Q: The target is a bacterial serine aminopeptidase S33 domain-containing protein.

Target sequence: MKYVHLVILAFLASHIVYSQNSSIERDVKVNPYVYGTLLQPKEGADNLVIIIPGSGPTDRNGNQQLTRNNSLRILAEKLTASGIATFRYDKRVLTLLKKGALQEEKLRFDDFVDDAVAAINYFSSRNKYRNIYIVGHSQGSLVGMIAAQQSEISGFISLAGPGQTIDQTILSQIELQMPDLKDKAKDAFIQLKENGKVKKYSPALSSIFRPETQPFMASWMQYDPKVEIQKLQIPVLIVNGTNDIQVDTNEATSLKEVKSDASLVLIENMNHVLRIIEGTDSLENTKSYNEPKRPISEELINAITDFVTK

Starting minibinder: SLLVKLLNALFTFIWFMPLGKKEDAEAFIEYFREKTEEKGELNEEAKKTLKEVKDQVDEARERRRKERGM

Predicted complex (target, then binder):
Amino acid sequence: MKYVHLVILAFLASHIVYSQNSSIERDVKVNPYVYGTLLQPKEGADNLVIIIPGSGPTDRNGNQQLTRNNSLRILAEKLTASGIATFRYDKRVLTLLKKGALQEEKLRFDDFVDDAVAAINYFSSRNKYRNIYIVGHSQGSLVGMIAAQQSEISGFISLAGPGQTIDQTILSQIELQMPDLKDKAKDAFIQLKENGKVKKYSPALSSIFRPETQPFMASWMQYDPKVEIQKLQIPVLIVNGTNDIQVDTNEATSLKEVKSDASLVLIENMNHVLRIIEGTDSLENTKSYNEPKRPISEELINAITDFVTK
Amino acid sequence: SLLVKLLNALFTFIWFMPLGKKEDAEAFIEYFREKTEEKGELNEEAKKTLKEVKDQVDEARERRRKERGM
């Protein structure tokens, strides 16, 4: 009899705790290009964080063709569990693919800036949140910096954001990973910058240089993140992991050097998909890009929460 | 290792562009096959690795197609 009552009480207590941590999830259509998920605490929130995804046909959860890690979904869930409303949305490339309406040769980097601005305006015009913040992940950092110049938001967070023009970031990676292609790639980027097109390039680099992608790549290359971050008149947080194989910590310190009033947080062992990877094992690092249930860095959650609620 | 190089490069160069294509991934995998062969390292383990990566690309493409309601 005593043990049965104790088991029942423990079961009820666990249900009560679970109920107190509930959130409200709602799909939101901002416009024909921008579809996302609003996640907020049941009790409401003063602060909204809009999460901008990185490169590719990336969904609102941070997943794309080769990678299913849920990094942006887990980020949103953890921030909302800390009392912060979150909005995350699909890159328009994915929405246009689903509609059969993607014309790759007409896509421009500024389309992504317009989408971020539309999301900001959607929530600011409704006056539901006291403060709106942007977290831009990877390419989403540059998108967010530019969008923030055109909007009135309370702060900007760069998360694993490059601190160079995209052609220089790619050339650095080619030198590291495919060094015999460096000279060909450098020449192709020079031609793209000078002539707006490239006829001859290595077939191995067709994803970067095939004719259909060239207008988009050229439109992205025009922006220097170091120039754009300096234009911001709002609080800035710069975050990078020390085990990020795509964006080195030097990219984050370069942004801090030109935006000296920003806060800089380097998270030990965090990789590009926000996981803690002990040591230098590159295979464990790349495997985590496909571990959808692996938790993300708690230090990241604390850094963003502290910045948003200070 | 060849697997690490393939995965790092695929995640960096192929599918982070606005629209990755099967032909882009195949040309990239062929580049690494050729480089492995030039080094005299295209043994049965390397061939298995290249095939496994190609199969992962094909599987991921099929998954994205299904997500589009096809």

A: All structures and binding outcomes discussed here are computed, not measured.

Q: Could you help me understand how F16L/A27M affects the binder's recognition of the target?

A: Predicted recognition suffers. In helix 1, L16 keeps the backbone hydrogen bond to target S55 and adds packing against I170 and W220. In helix 2, M27 rests on target P203, which alanine only grazes. These added contacts don't explain the decline, and the start remains the parent sequence, the one new designs build on.

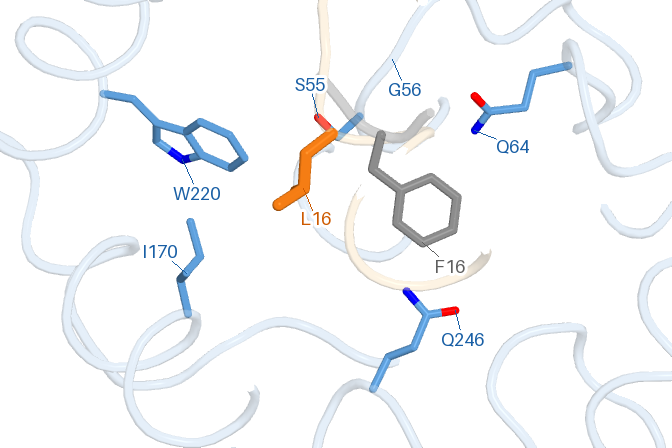
F16L near target S55, I170 and W220, with the old side chain gray, the new one orange and target residues blue. Dashes in these pictures mark polar contacts in a single prediction; the description keeps to bonds found in a majority of the models.

Q: Does F11H weaken or strengthen the association?

A: Weakens it, in the model. This helix 1 position still meets target T286 and Y289 but loses T67, while binder A9 and T12 lose their hydrogen bonds to target Q177. The patch probably prefers phenylalanine's larger, nonpolar ring.

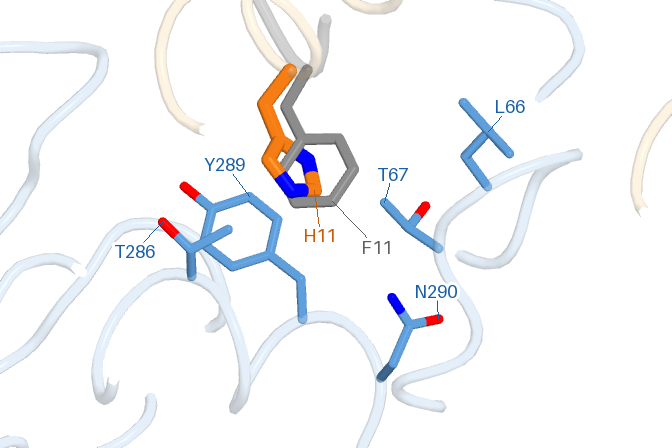
F11H beside target T67, T286 and Y289.

Q: How would you rate N8Q for binding?

A: Neutral, the predictions suggest. The longer amide reaches from helix 1 to target I245, which asparagine only brushes. Elsewhere, contacts with target Q65 and L66 appear, but binder L3 leaves target L283. The parent sequence stays.

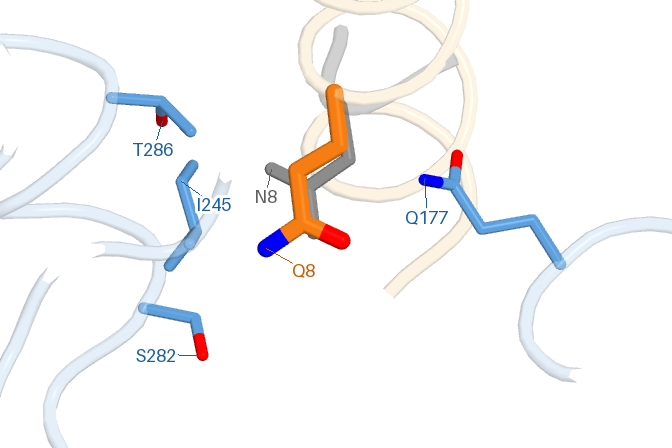
N8Q with target Q177, I245 and T286.

Q: What does V4F/P18I do to recognition?

A: It is predicted to suffer. In helix 1, F4 hardly reaches target L283, where valine sits snugly. In the following loop, I18 gives up proline's contacts with target L107 and F216, and the binder shifts position. Both sites may prefer compact side chains, though neither swap is tested alone.

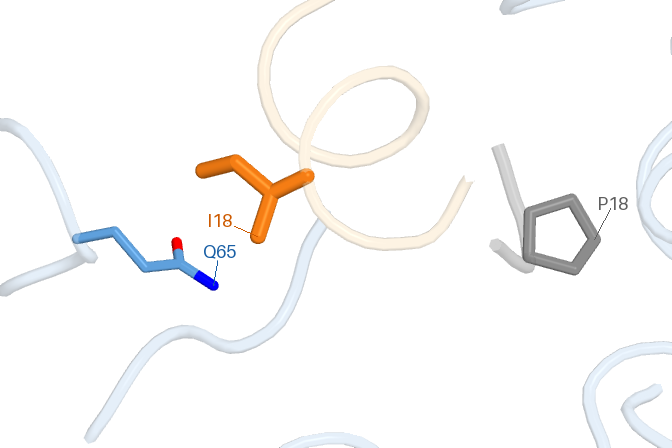
P18I near target Q65, with the old binder overlaid on the new pose.

Q: Is the association stronger or weaker with A9L/A60L?

A: Weaker, as computed. L9 in helix 1 touches target Q177 and M178, and L60 in helix 3 adds target Q65 to alanine's contact with L66. However, binder positions 9 and 12 lose their hydrogen bonds to Q177, so the extra bulk may disturb that polar fit.

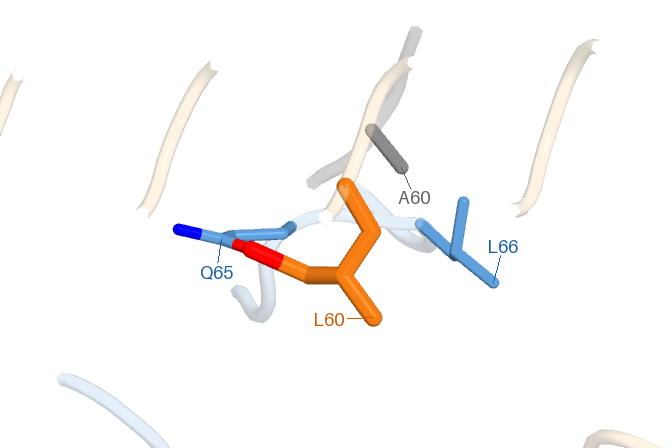
A60L beside target Q65 and L66.

Q: Rate K21R/D24L/F32M as a modification.

A: Most likely very harmful, with no reliable bound structure predicted. In the parent sequence, loop residue K21 lies against target R210. From helix 2, D24 hydrogen-bonds to target S206 and forms a salt bridge with R210, while F32 meets target M178. Leucine can make neither of aspartate's bonds, a plausible cause, though the other swaps may contribute.

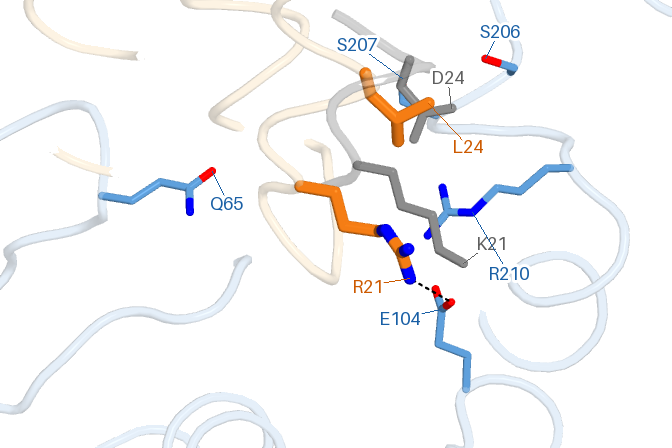
K21R and D24L with target E104, S206, S207 and R210.

Q: How does recognition respond to F11M/D24E/Y31I?

A: It is expected to suffer greatly. The binder's placement is too uncertain to describe new contacts. The swaps remove the F11 ring from target T67, T286 and Y289, and helix 2's Y31 ring from target M178, L181 and A204. E24 keeps its charge but may be too long. Their separate effects are unknown.

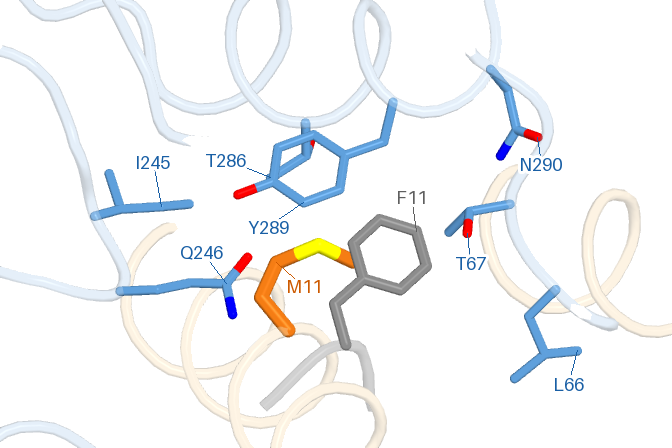
F11M among target L66, T67, T286 and Y289.

Q: Does F16Y weaken or strengthen the association?

A: Neither, by prediction. Tyrosine trades the backbone hydrogen bond to target S55 for a bond to Q173 and packing against I166, I170, Q173 and W220. The site seems to accommodate a hydroxyl without rewarding it, and F16 stays.

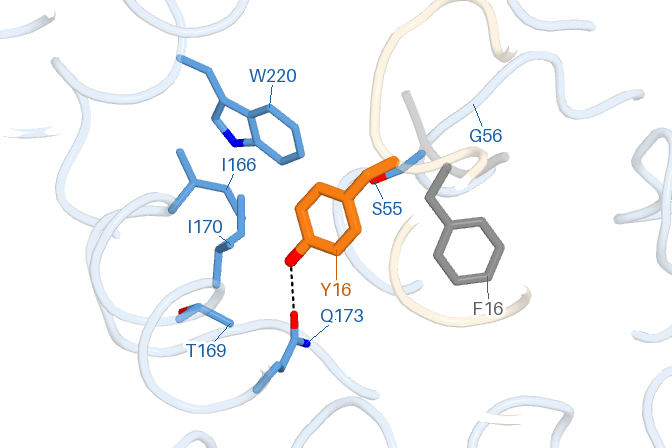
F16Y among target I166, I170, Q173 and W220.

Q: What is your rating of K5G?

A: Harmful to predicted binding. Lysine and glycine both only skim target Q177, and binder F13 even gains contact with target I208, so the interface offers no explanation. Glycine's flexibility may destabilise helix 1.

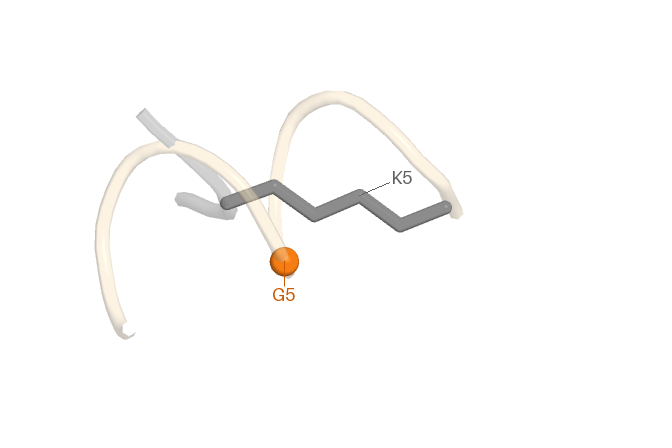
K5G, with no target residue close enough to draw.

Q: Can you explain the effect of W15P/K54E on recognition?

A: It looks essentially the same in the model. In helix 1, P15 meets target S55, whereas tryptophan lies against Q65 and L66. Nearby packing rearranges, and hydrogen bonds to target Q177 disappear. Position 54 in helix 3 has no lasting target contact either way. Tryptophan seems dispensable, but neither swap is kept.

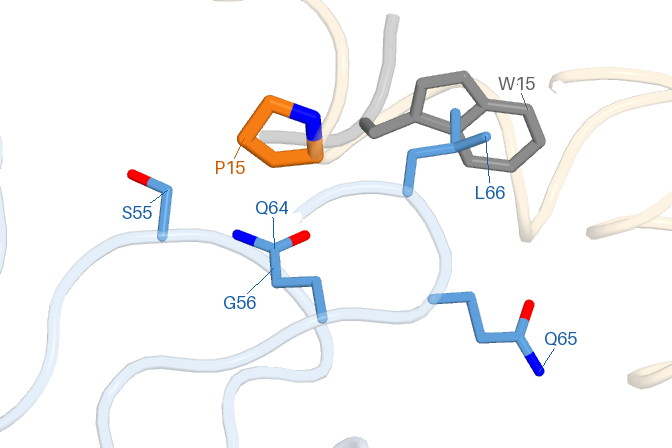
W15P near target S55, Q65 and L66.

Q: Does W15S/R64F/R68Y strengthen or weaken the association?

A: It is predicted to strengthen it, and this design becomes the parent sequence. S15 exchanges tryptophan's packing for backbone hydrogen bonds to target S55 and G56. In helix 3, binder R64 touches target Q64 and Q65, whereas F64 covers P57, Q65, L94 and L97. Binder Y68 settles against target L94, L97 and K98, a surface its arginine hardly reaches, and binder M70 joins in at L97. Burying those leucines under aromatic rings plausibly helps, though no single swap can take the credit.

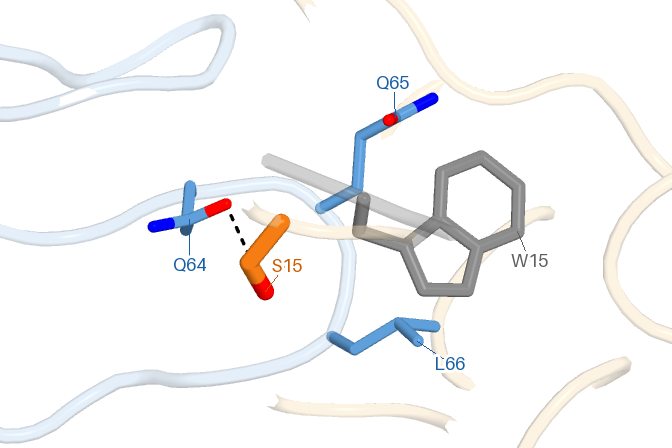
W15S beside target Q64, Q65 and L66.

Q: How does F16V rate on this parent sequence?

A: Most likely neutral for modelled binding. Here F16 contacts target I166 and I170 and makes a backbone hydrogen bond to S55. Valine instead rests against target S55 and W220, and binder S15 loses its own bond to S55. The position appears to accept hydrophobic side chains of different sizes. F16 is retained.

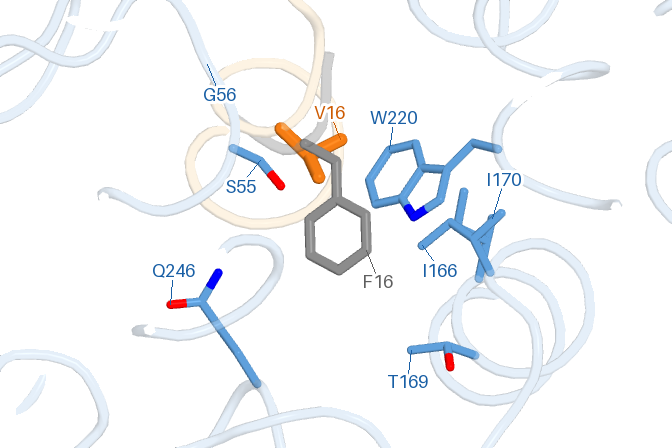
F16V with target S55, I166, I170 and W220.

Q: What happens to recognition with M17S?

A: Predicted recognition improves, and S17 is carried forward. In this loop, methionine lies against target S207 and I208, with a backbone hydrogen bond to G56. Serine keeps only S207 but adds a hydrogen bond to target R210. Binder F13 regains its backbone bond to S207 and binder D24 its packing against target S206, although binder E67 loses a salt bridge with target R68. A small hydroxyl probably suits this polar spot.

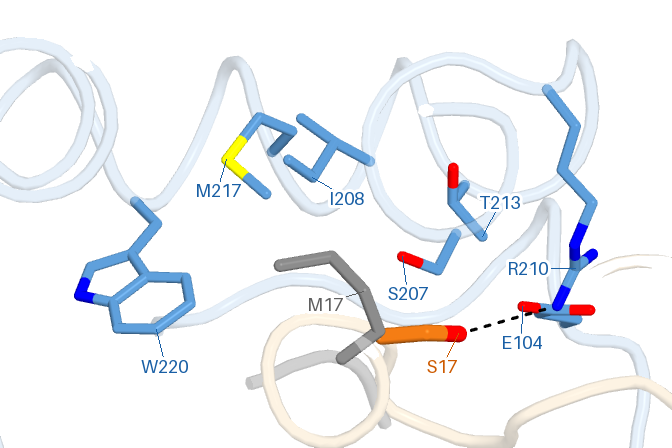
M17S near target S207, I208 and R210.

Q: Does F28I/R61F weaken or strengthen the association?

A: Strengthens it, according to the model, and both swaps are kept. In helix 3, F61 lies against target Q65 and L66, which arginine only grazes, while binder V57 and A60 leave L66. In helix 2, I28 loses phenylalanine's contact with target M178. In the loop, L19 gains target V93 and K21 forms a salt bridge with target E104. The new ring may cover L66 better, but the two swaps aren't tested separately.

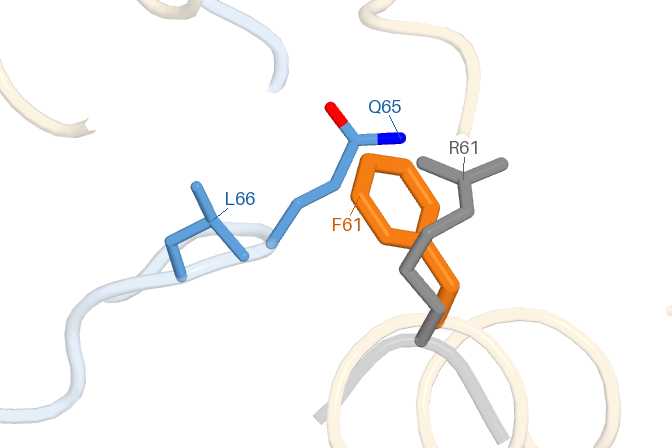
R61F beside target Q65 and L66.

Q: Which design ranks best overall?

A: The one carrying W15S/M17S/F28I/R61F/R64F/R68Y, which ranks far above the start and has a confidently predicted interface.

Its sequence: SLLVKLLNALFTFISFSPLGKKEDAEAIIEYFREKTEEKGELNEEAKKTLKEVKDQVDEAFERFRKEYGM

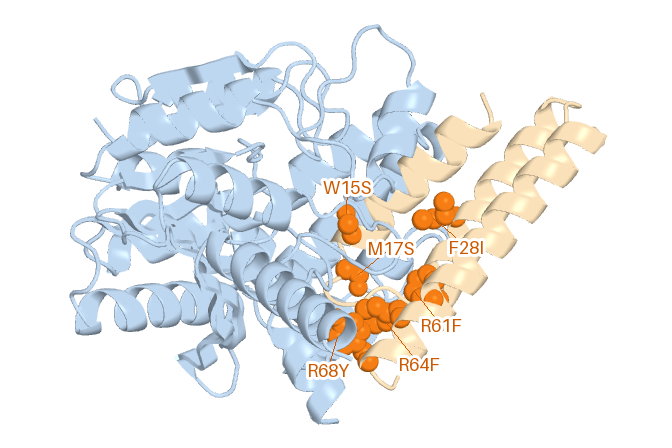
The whole final complex, with the target pale blue, the binder pale orange and side chains that differ from the start as orange spheres.

Q: What does this target want from a binder?

A: The predictions favor hydrophobic packing from all three helices. In helix 1, aromatic F11 meets target T67, T286 and Y289, F13 meets target I174 and M178, and position 16 accepts phenylalanine, tyrosine or valine. In helix 2, the Y31 and F32 rings cover target M178. In helix 3, the favored designs put a ring at 61 against target Q65 and L66, and rings at 64 and 68 against target L94 and L97.

They also favor short polar side chains around the loop: S15 by target S55 and G56, and S17 and D24 bonded to target R210, alongside nonpolar P18 and L19.

They disfavor histidine at 11 and glycine at 5. Less certainly, since those swaps come in combinations, they argue against adding bulk at 4, 9 or 60 and against replacing P18, D24 or Y31.